Changing side chains on a minibinder for a DUF4258 protein

The target was a DUF4258 domain-containing protein from Pseudomonadota.

Target sequence: MNITHHGELRQQQRGIPSAIVDLVLTYGSRVYDNQGGVTKYLDRRSRKAIERDKGREFVKRYSNQMNVYVVQSAIDGRVITCGHRHTRINRH

Starting minibinder: MSAAEEFIEEIRRFGDHKVRALRAAKRKGASPEKLREAVRDLLREADYVFKFLVRKYRRRGVTDEEIREAARVFAEEVRRLIREASQ

Folding the sequences together gives this model.
Amino acid sequence: MNITHHGELRQQQRGIPSAIVDLVLTYGSRVYDNQGGVTKYLDRRSRKAIERDKGREFVKRYSNQMNVYVVQSAIDGRVITCGHRHTRINRH
Amino acid sequence: MSAAEEFIEEIRRFGDHKVRALRAAKRKGASPEKLREAVRDLLREADYVFKFLVRKYRRRGVTDEEIREAARVFAEEVRRLIREASQ
């Protein structure tokens, strides 16, 4: 079976499972850019909604994978890109 | 396809995208309160999208008359979305 490596390798290199992308698209808070896109990301409100729908154990289990953003076209809903949100490096 | 035709096509794609989203929310049992919230979000997003498309297509040379026509089409799409949310 010949598998296109470009799509799967890019997703693996970013380390973001499609299930996590789906969570961001469903529960994410929105920030609009001036390029026709919307950036969605999980915040406290999002995590509460996920907890209500999927349970506290689900959120605890996947908490490390929820620091993710997705850029989607506001026009047609196409995913443009996704990535990890960087946490502030704590120097204490 | 002309810039004006592309402008209209993108407006219709936006409407279709949002109709699908509203229908999906209804299939999942969204309450009337959740649907009203979705309409408020939709109106904010519609304003954003239309302003972006006007800027984009002015750079592509569409005329003021073509923008007025696009605005009429966009308004009808927004009315369609409000009706969809009310059903």

None of these binders was made or assayed, so every structure and binding effect described is a prediction.

Round 1 swapped the binder's glutamate 10 to isoleucine, phenylalanine 14 to methionine, histidine 17 to arginine and arginine 55 to threonine. His17 had rested against target Asp76 and Gly77, while the others only grazed the target. The modelled interaction became far weaker than in the starting design, which remained the reference. Arg17 hydrogen bonded to the backbone of target Ile75 but left Gly77, and Met14 and Thr55 made no lasting contact. These losses may have outweighed the new bond.

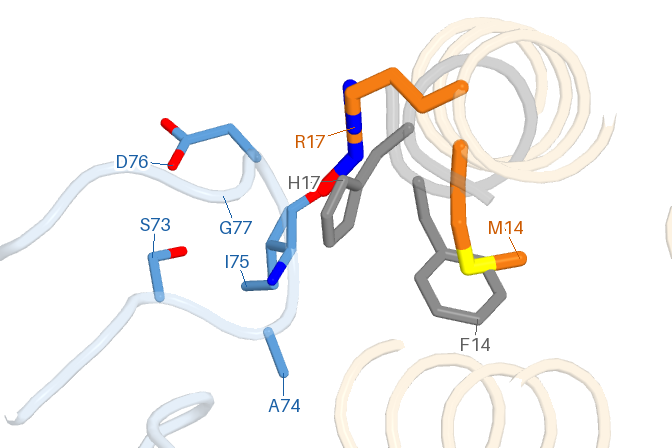
Histidine 17 to arginine and phenylalanine 14 to methionine near target Ala74 to Gly77, with old side chains gray, new ones orange and target residues blue. In every panel, a dashed line is a polar contact in that particular model; the text counts only contacts that most of the models share.

Round 2 changed tyrosine 48 to leucine and phenylalanine 52 to glutamate. On the binder's second helix, Tyr48 had lain against target Tyr32 and Ala74 and hydrogen bonded to the loop from Asp33 to Gly37. Phe52 had covered target Gln35, Gly36 and Ile75. The variant was predicted to bind far worse and could not be placed reliably. Glycines leave backbone exposed, and two flat rings probably covered it better than a branched or charged side chain could.

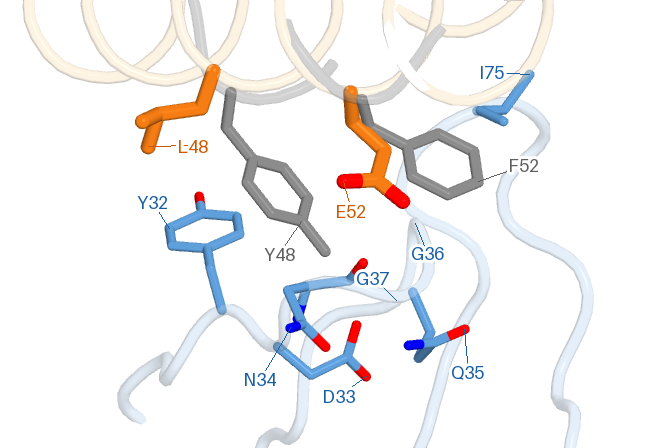
Tyrosine 48 to leucine and phenylalanine 52 to glutamate, overlaid on the earlier pose beside target Tyr32 to Gly37 and Ile75.

Round 3 combined phenylalanine 14 to leucine, lysine 34 to glutamate, tyrosine 48 to methionine and phenylalanine 52 to valine. Besides the three rings already described, this replaced a lysine lying near the like charge of target Arg52. The modelled interface deteriorated sharply, leaving no dependable pose. Greasy side chains alone apparently could not substitute for the rings, although no single swap could be blamed.

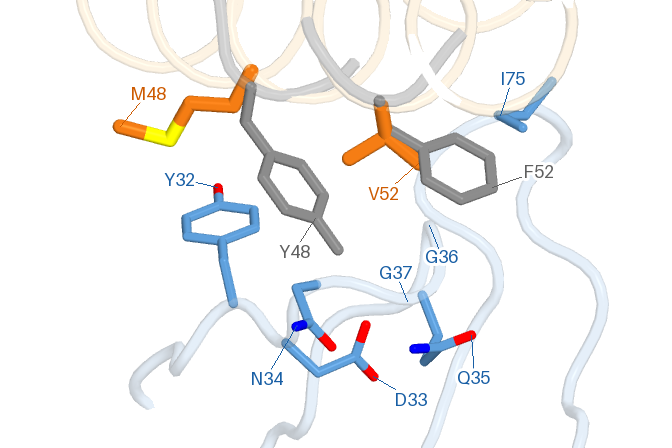
Tyrosine 48 to methionine and phenylalanine 52 to valine, overlaid on the earlier pose beside target Tyr32 to Gly37 and Ile75.

In round 4, the swaps were histidine 17 to asparagine, tyrosine 48 to valine, phenylalanine 52 to histidine and arginine 55 to serine. Together the old residues had touched the target loops around Gly36 and Asp76. The set was computed to be strongly unfavorable, and its placement was uncertain. Valine's inability to supply the tyrosine's reach or hydrogen bonds was one plausible cause.

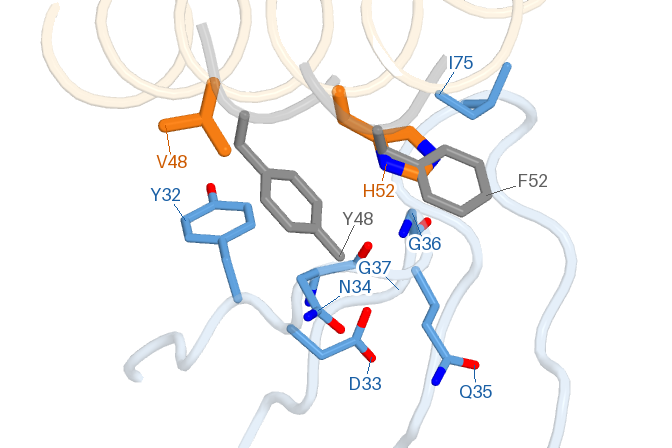
Tyrosine 48 to valine and phenylalanine 52 to histidine beside target Tyr32 to Gly37 and Ile75.

Round 5 paired histidine 17 to glutamate with tyrosine 48 to phenylalanine. The histidine had adjoined target Asp76, and the tyrosine had hydrogen bonded to target Asp33, Gly36 and Gly37. Predicted binding was far worse, with no trustworthy arrangement of the two proteins. Phenylalanine kept the ring but lacked the hydroxyl, while Glu17 would have brought one acid near another. Either could have mattered.

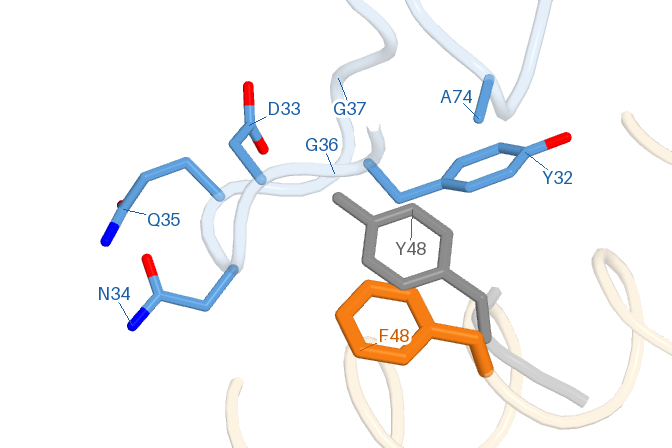
Tyrosine 48 to phenylalanine, overlaid on the earlier pose near target Tyr32 to Gly37 and Ala74.

Round 6 changed arginine 20 to histidine and aspartate 41 to glutamate, at positions that had just brushed target Asp76 and Arg30, respectively. The modelled interaction was essentially unchanged, and the reference stayed. His20 made no lasting contact, Glu41 still skimmed Arg30, and binder Tyr48 traded contacts with target Asp33 for Asn34. The replaced contacts had probably contributed little.

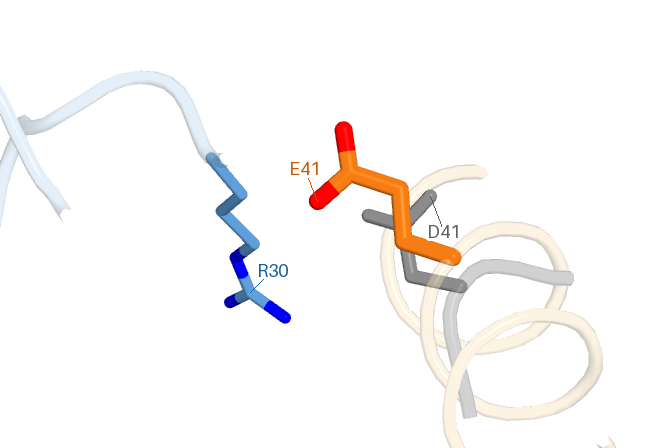
Aspartate 41 to glutamate near target Arg30.

Round 7 took arginine 20 to lysine and leucine 53 to glutamine. Leu53 had lightly touched target Ile75, as Arg20 had Asp76. The modelled interaction grew much weaker, and no convincing pose emerged. Such faint contacts did not explain the loss, though a polar glutamine might have disturbed the binder's own helix packing.

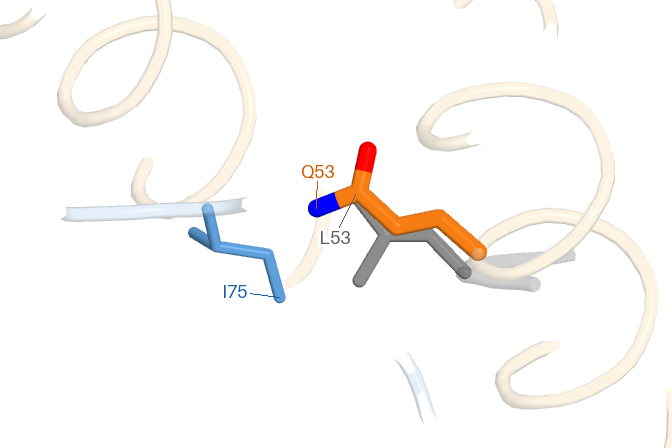
Leucine 53 to glutamine near target Ile75.

For round 8, the swaps were lysine 34 to glutamate and glutamate 45 to tyrosine. Lys34 had been near target Arg52, and Glu45 had hydrogen bonded to target Tyr32 and touched Ala74. The pair was computed to be highly unfavorable, and the binder found no reliable position. A glutamate near an arginine seemed chemically reasonable, making the loss of the acid at 45 the likelier cause.

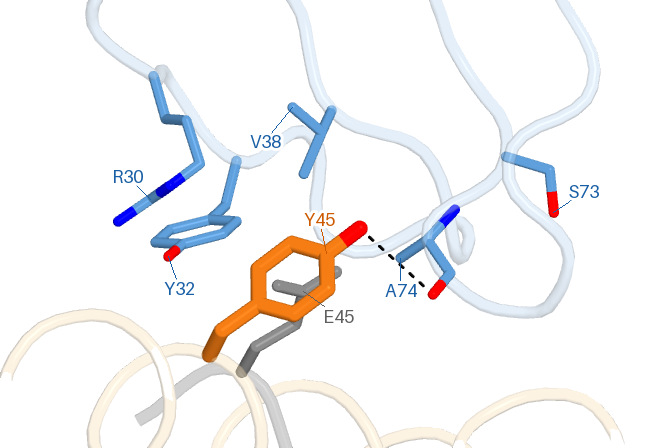
Glutamate 45 to tyrosine near target Arg30, Tyr32 and Ala74.

Round 9 changed arginine 13 to glutamate and histidine 17 to glutamate. On the first helix, Arg13 had grazed target Ile75 and Asp76, and His17 had met Asp76 and Gly77. The design was predicted to bind much worse and lacked a credible pose. Both acids could have repelled Asp76, but charge was probably not everything, since arginine at 17 had not rescued round 1.

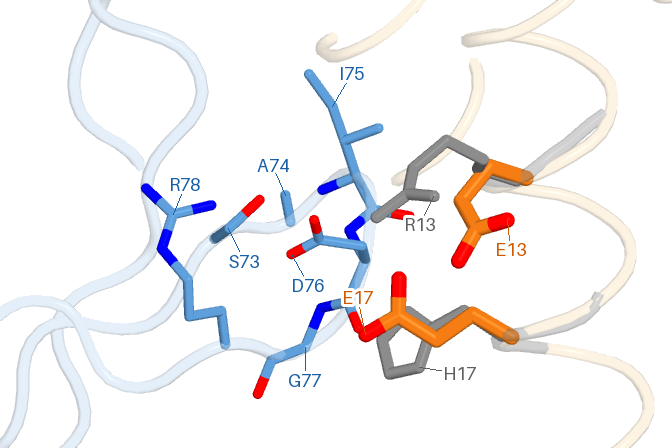
Histidine 17 to glutamate and arginine 13 to glutamate, overlaid on the earlier pose near target Ser73 to Arg78.

Round 10 tested histidine 17 to phenylalanine, beside target Asp76 and Gly77, with valine 49 to isoleucine, where the valine had touched target Ala74. The modelled interface deteriorated, though less severely. Phe17 spread across target Ala74 to Gly77 and Ile49 still met Ala74, but binder Glu45 and Tyr48 both lost touch with that alanine. The added bulk may have crowded them away.

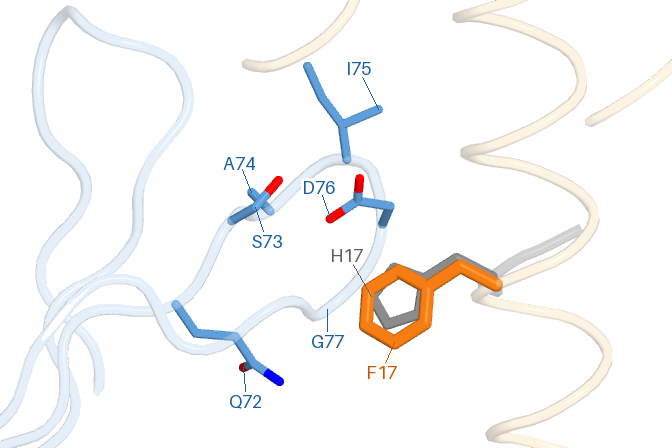
Histidine 17 to phenylalanine beside target Gln72 to Gly77.

Round 11 brought lysine 34 to histidine and phenylalanine 52 to tyrosine. The lysine had faced target Arg52, and the phenylalanine had covered target Gln35, Gly36 and Ile75. The modelled interaction got stronger, and this variant became the reference. His34 hydrogen bonded to the backbone of target Thr26 and leaned on Tyr27, while Tyr52 kept the old ring's partners. Binder Lys28 also gained a salt bridge to target Asp22. Exchanging a repulsion for useful contacts plausibly helped, although neither swap was tested alone.

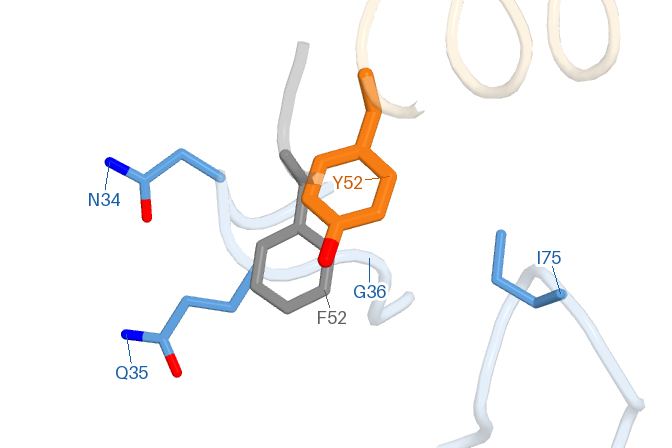
Phenylalanine 52 to tyrosine beside target Asn34, Gln35, Gly36 and Ile75.

Round 12 swapped arginine 13 to tyrosine, lysine 28 to arginine, glutamate 33 to arginine and aspartate 41 to asparagine. In the new reference, Arg13 and Glu33 had touched target Asp76 and Arg52, respectively, while Lys28 and Asp41 had formed salt bridges with target Asp22 and Arg30. Predicted binding became far worse, and the pose was unreliable. Several charge pairings had changed at once, and binder Arg33 may have repelled target Arg52.

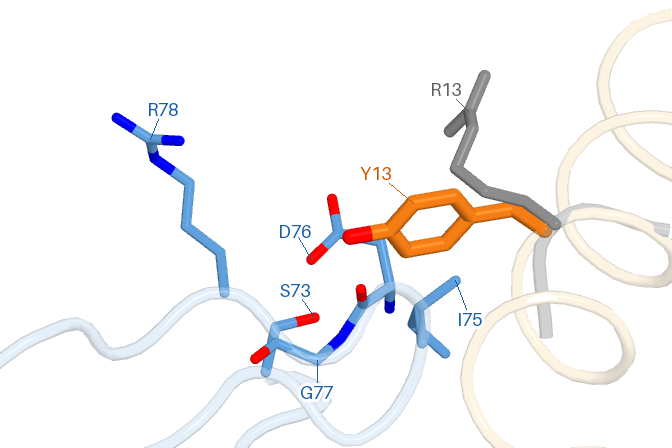
Arginine 13 to tyrosine, overlaid on the earlier pose near target Ile75, Asp76 and Arg78.

Round 13 combined glutamate 10 to lysine, alanine 30 to leucine, glutamate 37 to lysine and tyrosine 48 to phenylalanine. Glu10 had touched target Ile75, Ala30 had grazed target Tyr27 and Asp53, Glu37 had paired with target Arg52, and Tyr48 had bonded to the target's backbone. The modelled interface deteriorated greatly. Lys10 still met Ile75, but Leu30 and Lys37 held no contacts, and Phe48 retained only target Tyr32. Binder Lys28 also lost its bonds. The missing salt bridges and tyrosine hydroxyl probably shared the cost.

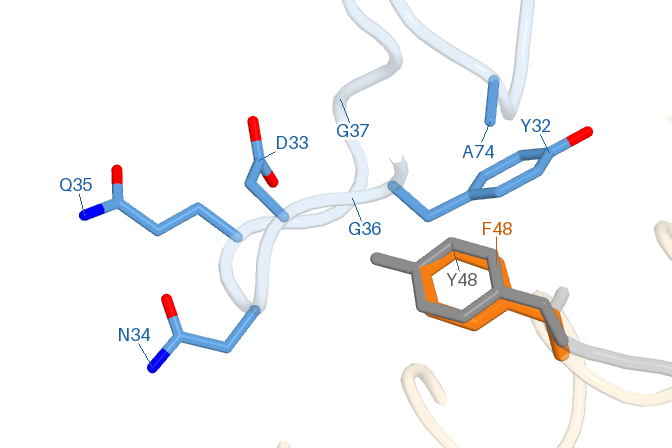
Tyrosine 48 to phenylalanine near target Tyr32 to Gly37 and Ala74.

Round 14 changed phenylalanine 14 to histidine and lysine 28 to asparagine. Phe14 had bonded to target Ile75 backbone to backbone, and Lys28 had engaged target Asp22 and Lys54. This design was predicted to bind better and became the reference. His14 lay against Ile75 and hydrogen bonded to the backbone of target Ala74 and Ile75. Asn28 gave up Asp22 but bonded to target Thr26 and kept the backbone bond to Lys54, while binder Arg20 gained a bond to target Asp76. A polar ring may have suited the exposed loop backbone better than the nonpolar residues tried at 14, though the two swaps could not be separated.

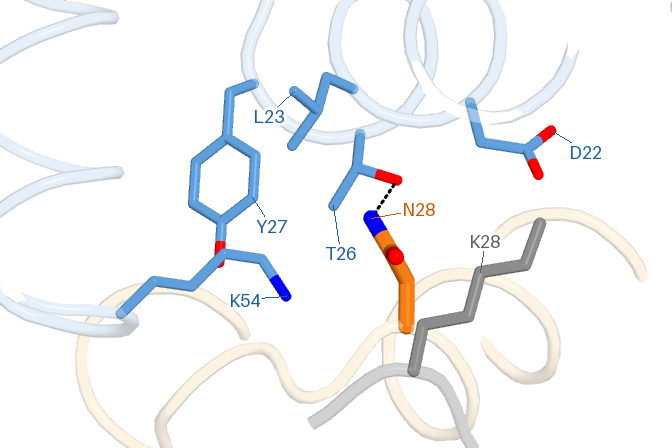
Lysine 28 to asparagine near target Asp22, Thr26, Tyr27 and Lys54.

In round 15, arginine 13 to leucine accompanied glutamate 45 to leucine. Arg13 had rested on target Asp76, while Glu45 had formed a salt bridge with target Arg30 and met Tyr32 and Ala74. The swaps were computed to be very unfavorable, with no dependable pose. Leucine could offer no charge at either site, and round 8 had likewise suggested that position 45 needed its acid.

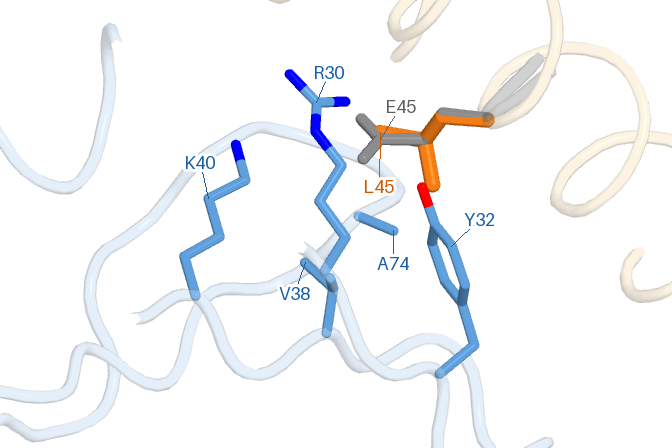
Glutamate 45 to leucine, overlaid on the earlier pose near target Arg30, Tyr32, Lys40 and Ala74.

Round 16 made four swaps: arginine 13 to lysine, aspartate 41 to glycine, arginine 44 to glutamate and phenylalanine 74 to methionine. Arg13 had touched target Asp76 and Asp41 had touched target Arg30, while the other two had no regular partner. The modelled interaction strengthened, giving a new reference. Lys13 and Gly41 only brushed the target, and Met74, on the third helix, stayed clear. Glu44 settled against target Tyr32, and binder Glu45 gained a salt bridge to target Lys40 while losing its Tyr32 hydrogen bond and Ala74 contact. An acid at 44 may have suited this basic patch, but its contribution was not isolated.

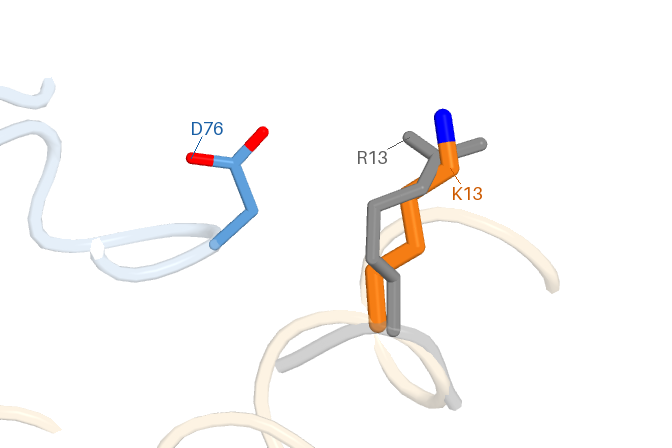
Arginine 13 to lysine near target Asp76.

Round 17 changed glutamate 45 to lysine and tyrosine 52 to alanine. Glu45 had bridged target Arg30 and Lys40, and Tyr52 had covered target Gln35, Gly36 and Ile75. The variant was predicted to bind far worse and could not be positioned reliably. Lysine presumably turned attraction into repulsion, while alanine left the loop uncovered.

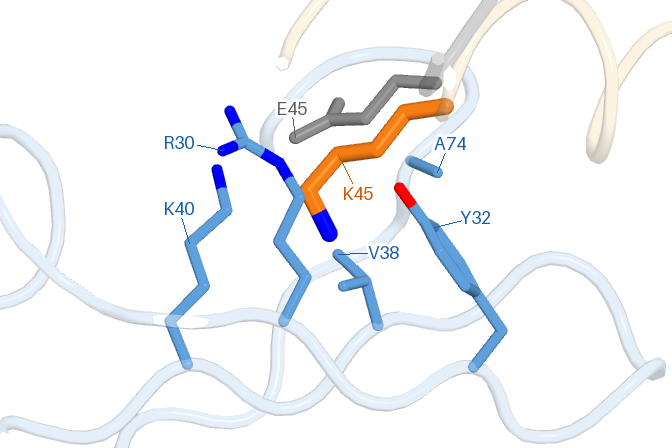
Glutamate 45 to lysine, overlaid on the earlier pose near target Arg30, Tyr32 and Lys40.

The best design was therefore that of round 16, which also carried the swaps of rounds 11 and 14. It was predicted, with a confidently modelled interface, to bind far better than the starting design.

Final minibinder: MSAAEEFIEEIRKHGDHKVRALRAAKRNGASPEHLREAVRGLLEEADYVFKYLVRKYRRRGVTDEEIREAARVMAEEVRRLIREASQ

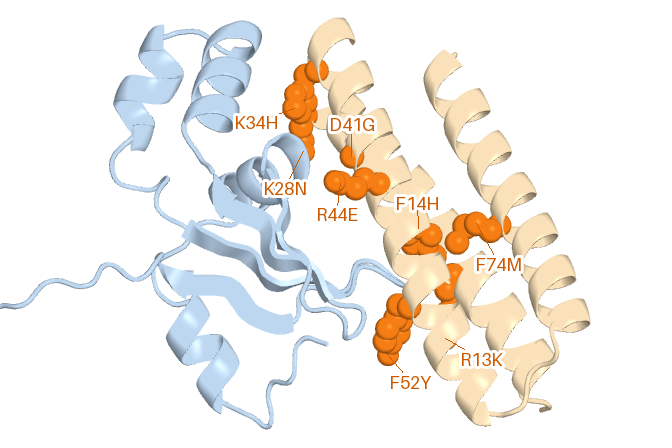
The whole final complex, with the target pale blue, the binder pale orange and side chains that differ from the start as orange spheres.

The predictions favored a tyrosine at binder position 48, hydrogen bonding to the target loop from Asp33 to Gly37, with a large aromatic at 52 over target Gln35, Gly36 and Ile75. They favored acids facing the target's basic residues: binder Glu45 toward Arg30 and Lys40, with Glu44 alongside, and binder Glu33 and Glu37 toward Arg52. Along the target loop from Ala74 to Gly77, the preferred binder had histidines at 14 and 17, basic residues at 13 and 20, and a compact valine at 49. Neutral hydrogen bonders, His34 and Asn28, accompanied the gains near target Thr26.

The predictions argued against replacing Tyr48 or Glu45, shrinking the ring at 52, crowding target Ala74, and placing like charges near target Asp76 or Arg52. Because every round changed several residues, these preferences were inferred from combinations of swaps.